Designing a minibinder against DsrT

The target is DsrT, a dissimilatory sulfite reductase system component from unclassified Terriglobia.

Target sequence: MQNLAQKRAAILEEWLERTLATYPSQTAGFFRNQKDRFRNPVGSTLKEGLATLLDEITGEMDLEKTRPAMESLVRMRAVQDFTAAQATSFVFALRQILNESSEGGCPAAWQTRIDSIALLAFDLYTKCREEIYQIKARAHRREVYVWERMSHRG

Starting binder: DDDDEDPSIILAIFANIQFLLLNIVMEVKKKEESDDDDDEPVAEELVELILAAQSYIRALKPKLRSSQ

This is the structural model for those sequences.
Amino acid sequence: MQNLAQKRAAILEEWLERTLATYPSQTAGFFRNQKDRFRNPVGSTLKEGLATLLDEITGEMDLEKTRPAMESLVRMRAVQDFTAAQATSFVFALRQILNESSEGGCPAAWQTRIDSIALLAFDLYTKCREEIYQIKARAHRREVYVWERMSHRG
Amino acid sequence: DDDDEDPSIILAIFANIQFLLLNIVMEVKKKEESDDDDDEPVAEELVELILAAQSYIRALKPKLRSSQ
């Protein structure tokens, strides 16, 4: 098997492409090619987040690094109105890429870590959607309160 | 002659603005690490902008093509 360090750039490039496949091609192009982190935080976060996750899944699996990376990636896609499957499918794409890059398939230890990351993605997506719904509910309550306080609605 | 932007580029712009706002909200909430109501109106206004951007993203996403 080739050294993972020698394959890292190719794995990350493929993983980014598969993650971006949920966007129209020119949208994906912008996220991929705009290098200004201020003008393209989506693209910067995708690249940095995927790199962190690959390094941790294939290395020490430090949750203090893994959780913030997953929070950024999953919350970004949740507020972009992706379904749970769309927002989290990038996790399973890595399994496919690692299986294609290894003659014996993805190591079992890494597959267990990918499963754990998938469960974390589910939890994070659910919490983010719940927070969104609670915010919408508070805004609706304020709207109703304002209407009830106005004696003349027009 | 409208000089209309490609909907795909417009989607990228809105998604980036939305994510920038989300990052600001998360930083504010992390610094407080509380249920303190003093900053709630500011954070909620920013979240409303995030949700407004979501509506534009939703309107543009029907052009997304599933390859699955």

All structures and binding effects here are computed rather than measured, and may be mistaken.

Up, down or flat: how does changing K to H at binder position 63 affect predicted binding?

Result: Down. K63 sits in a loop with no lasting hold on the target, yet the mutant cannot be placed with confidence. The contacts do not explain this. The starting design remains the template for further changes.

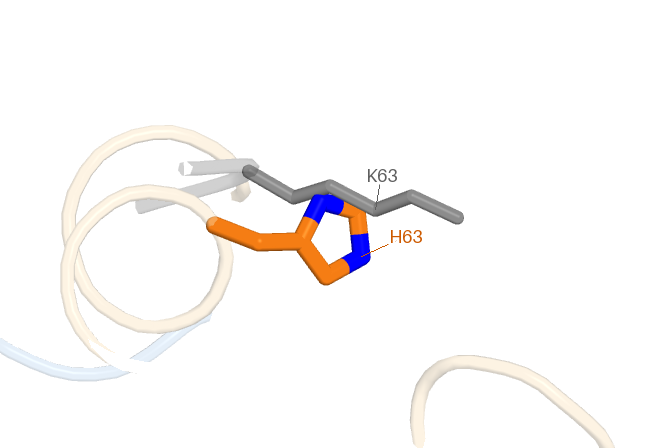
K to H at position 63, overlaid on the template's pose, with the old side chain gray and the new one orange; target residues, blue in close-ups, are too distant to appear. Here and below, any dashes link polar atoms that lie close in one sampled model; the text goes by what most predictions agree on, which may be fewer bonds.

Is S to I at position 8 a good idea or a bad idea for binding?

Result: Bad idea; predicted binding drops. In the binder's first helix, S8 rests against target Q26 and hydrogen bonds through its backbone to T27. Isoleucine leaves no reliable pose, perhaps because a branched, nonpolar side chain suits this polar spot poorly.

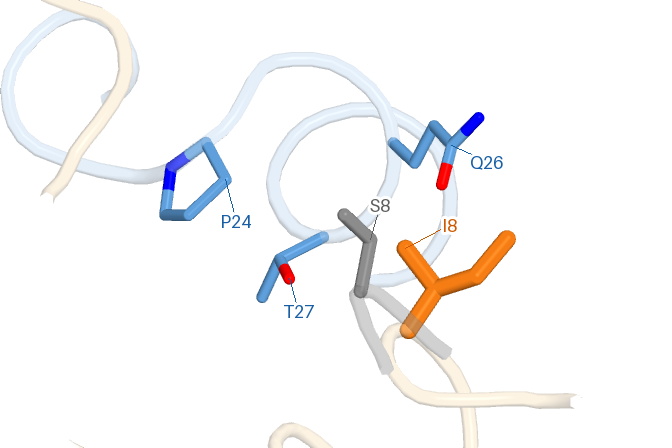
S to I at position 8, with target P24, Q26 and T27.

Can I order A to I at position 43 without worrying about losing binding?

Result: Yes, binding is predicted to improve. Neither residue keeps steady contact with the target from this second-helix position, so the benefit may be indirect. Elsewhere, binder K29 gains a salt bridge to target E131 and binder Q54 a hydrogen bond to target D81, while contacts with target P24 and V79 are lost. This mutant becomes the template.

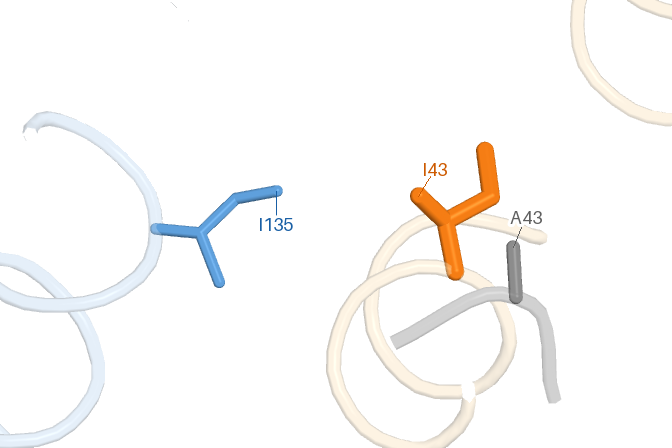
A to I at position 43, with target I135.

What's the verdict on L to Q at position 51?

Result: Neutral, with predicted binding about the same. L51, in the second helix, lies against target I132 and K136, which glutamine only grazes. New contacts from binder I43 and E44 may offset that loss. The template keeps leucine.

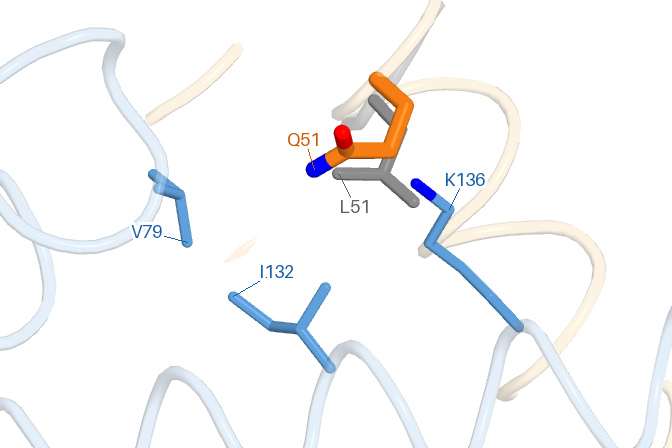
L to Q at position 51, with target V79, I132 and K136.

I only have budget for mutants that improve binding. Does L to G at position 22 qualify?

Result: It doesn't; predicted binding goes down. L22 reaches from the first helix to target R75 and V79, and glycine scarcely meets either. Removing the side chain probably costs both packing and helix stability, so L22 stays.

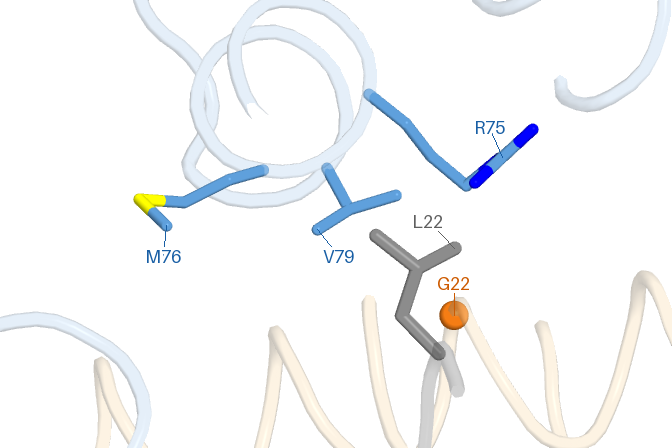
L to G at position 22, with target R75, M76 and V79.

Up, down or flat: what happens with L to T at position 11 together with Q to L at position 54?

Result: Sharply down, in the prediction. Binder L11 packs against target T27, which threonine hardly reaches. Binder Q54 hydrogen bonds to target D81 and the backbone of Q80; a leucine side chain cannot make these bonds, and it only brushes target I135 as the pose shifts. Neither change can be blamed alone, and neither is kept.

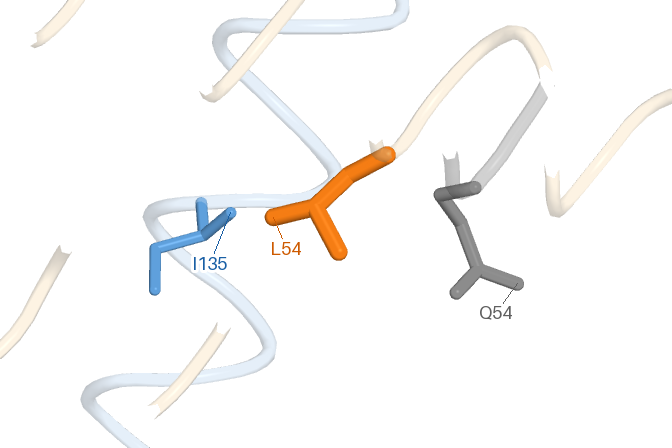
Q to L at position 54, with target I135 and the earlier binder overlaid on the new pose.

Good idea or bad idea: L to N at position 11?

Result: Bad idea; predicted binding falls steeply. In place of the first-helix leucine's contact with target T27, there is no dependable pose at all. Like threonine, asparagine is smaller and more polar, suggesting that this position needs nonpolar bulk. L11 stays.

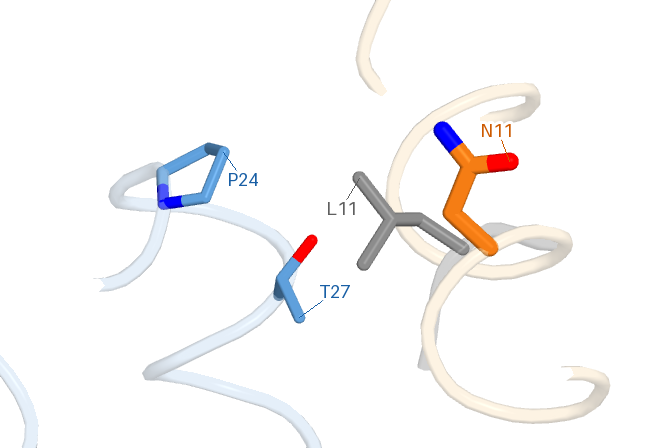
L to N at position 11, with target P24 and T27.

Can I order E to A at position 48 without risking weaker binding?

Result: Yes, binding is expected to hold steady. E48, in the second helix, only skims target A139, and alanine makes no consistent contact. There seems to be little to lose here, and the template is unchanged.

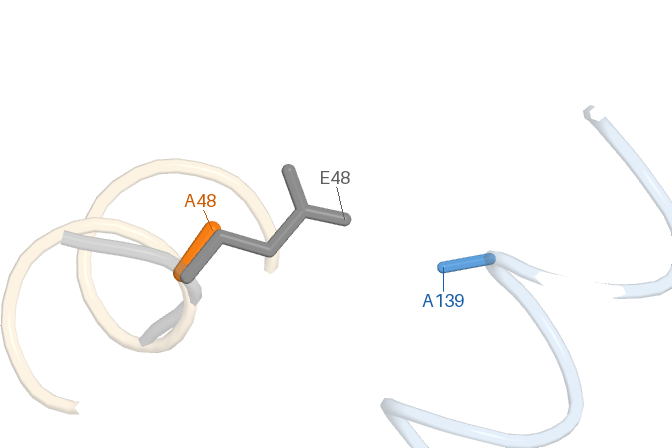
E to A at position 48, with target A139.

What's the verdict on E to D at position 48?

Result: Favourable: predicted binding improves. The shorter acid trades a faint contact with target A139 for one with K136, whose positive charge may suit it. Elsewhere, contacts form with target P24, V79 and I135 while salt bridges to E131 and R138 disappear, so the cause is uncertain. D48 joins I43 in the template.

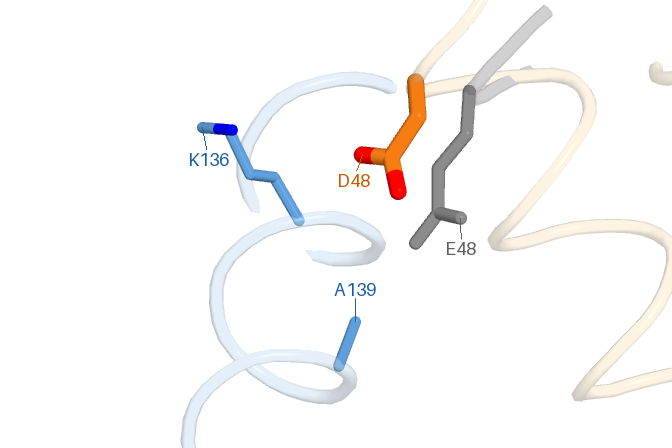
E to D at position 48, with target K136 and A139.

If I pay only for improved binding, does Q to E at position 18 qualify?

Result: It doesn't; predicted binding goes far down. From the first helix, Q18 leans on target V79 and hydrogen bonds to its backbone. Glutamate gives no trustworthy pose. It has nearly the same shape but cannot donate a hydrogen bond, and would probably put a charge beside a backbone oxygen. Q18 stays.

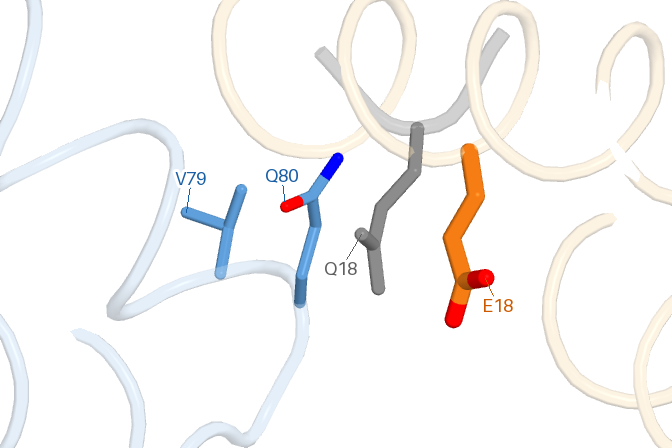
Q to E at position 18, with target V79 and Q80.

Up, down or flat: how does D to L at position 48 affect binding?

Result: Down, as modelled. Leucine packs against target I135 and A139, whereas aspartate merely approaches K136, but binder I43 loses its contact with I135 and Q18 its bond to the target's V79 backbone. Extra local packing may come at the expense of fit elsewhere. The template retains D48.

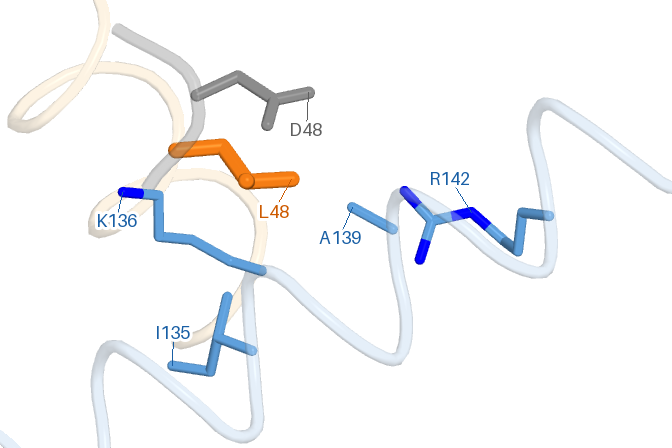
D to L at position 48, with target I135, K136, A139 and R142.

Is S to T at position 8 a good idea or a bad one?

Result: Bad idea; computed binding drops. Threonine preserves serine's packing and hydrogen bonds with target Q26 and T27, so the contacts offer no explanation. Like isoleucine, it branches next to the backbone, which may be awkward near the start of this helix. The change is dropped.

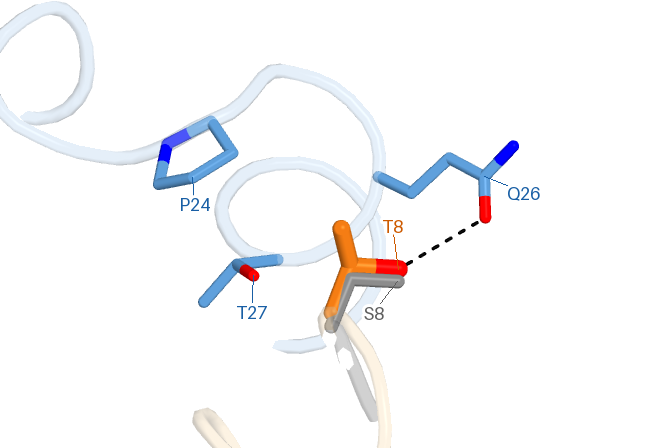
S to T at position 8, with target P24, Q26 and T27.

Can I order K to L at position 61 without worrying about binding?

Result: No, a large drop is predicted. K61, in the loop after the second helix, forms a salt bridge with target D81 and a hydrogen bond to its backbone. The leucine side chain can supply neither, which may be why no convincing pose emerges. K61 stays.

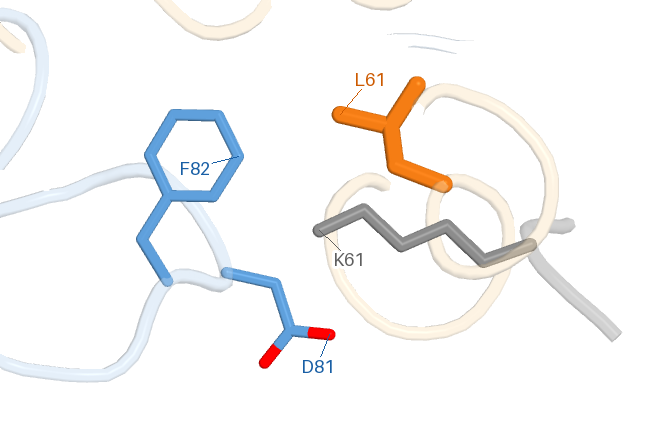
K to L at position 61, overlaid on the template's pose, with target D81 and F82.

What's the verdict on A to D at position 12 combined with F to S at position 19?

Result: Unfavourable, with much weaker predicted binding. In the first helix, A12 nestles against target F30 and F31, while F19 covers target P41, V42, T45 and M76. The mutant has no reliable pose. A charge against aromatic rings and the loss of a large nonpolar side chain could each hurt, but their effects cannot be separated. Both changes are discarded.

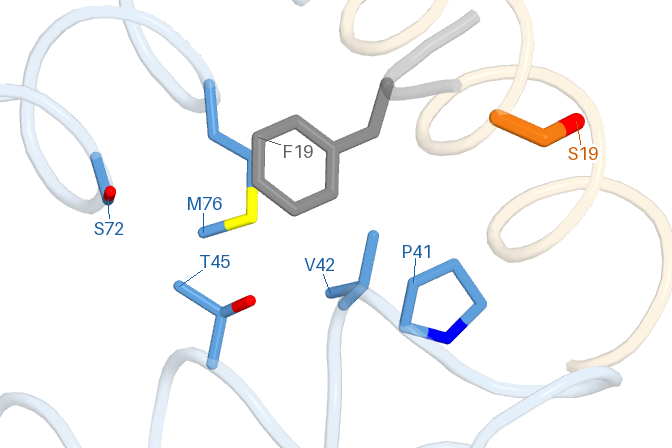
F to S at position 19, overlaid on the template's pose, with target P41, V42, T45, S72 and M76.

My budget covers only gains in binding. Does D to R at position 6 qualify?

Result: It doesn't; predicted binding is flat. D6, in the loop before the first helix, just grazes target Q26, and arginine finds no stable partner. The position seems too peripheral for the charge reversal to matter, and the template stands.

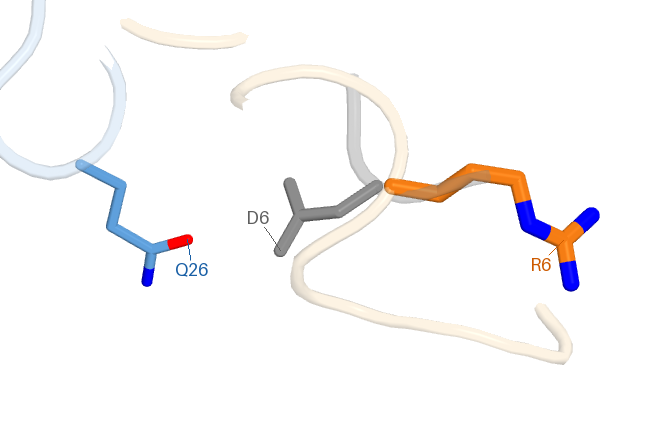
D to R at position 6, with target Q26.

Up, down or flat: what follows from S to E at position 8 together with E to N at position 40?

Result: Up, according to the prediction. Binder E8 keeps the backbone bond to target T27, packs against P24 as well as Q26, and hydrogen bonds to the backbones of S25 and Q26. An acid plausibly suits the exposed backbone NH groups at the start of this target helix. In the binder's connecting loop, N40 gives up the salt bridge E40 made with target R138. Neither change is tested alone, so the credit belongs to the pair, which enters the template.

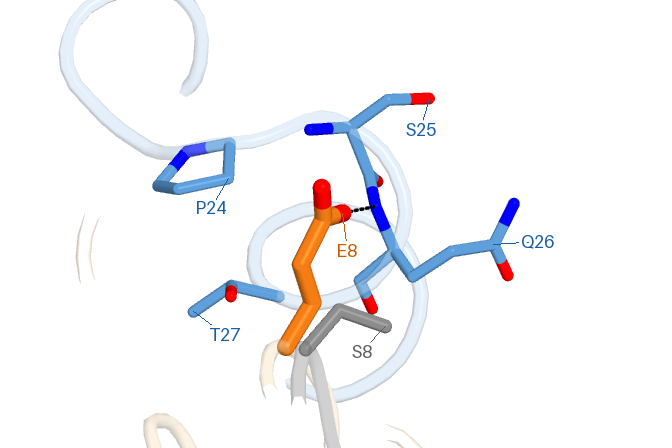
S to E at position 8, with target P24, S25, Q26 and T27.

The best design overall carries E8, N40, I43 and D48. It is predicted to bind far better than the starting design, with a confidently modelled interface.

Final binder: DDDDEDPEIILAIFANIQFLLLNIVMEVKKKEESDDDDDNPVIEELVDLILAAQSYIRALKPKLRSSQ

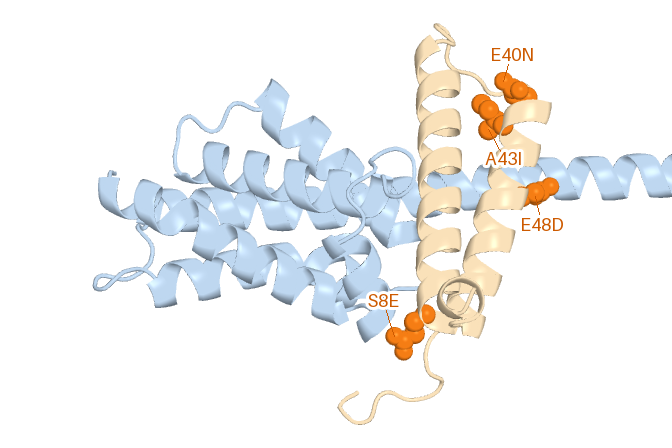
The final complex, with the target pale blue, the binder pale orange and side chains that differ from the start as orange spheres.

For this target, the predictions favour a first helix with nonpolar side chains at binder L11, beside target P24 and T27, and L22, beside target R75. Small A12 and aromatic F19 fill neighbouring nonpolar patches, though they are tested only together. Polar partners are favoured along target V79 to D81: a hydrogen bond donor at binder Q18, a positive charge at K61 and probably an amide at Q54.

In the second helix, the predictions prefer isoleucine at binder position 43 and aspartate at 48, which in the final model meet target I135 and form a salt bridge with target K136, respectively. Glutamate at binder position 8 is favoured when paired with N40, while positions 6 and 51 tolerate the changes tried. The predictions argue against isoleucine or threonine at 8, small polar residues at 11, an acid at 18, glycine at 22, leucine at 48 or 61, and histidine at 63.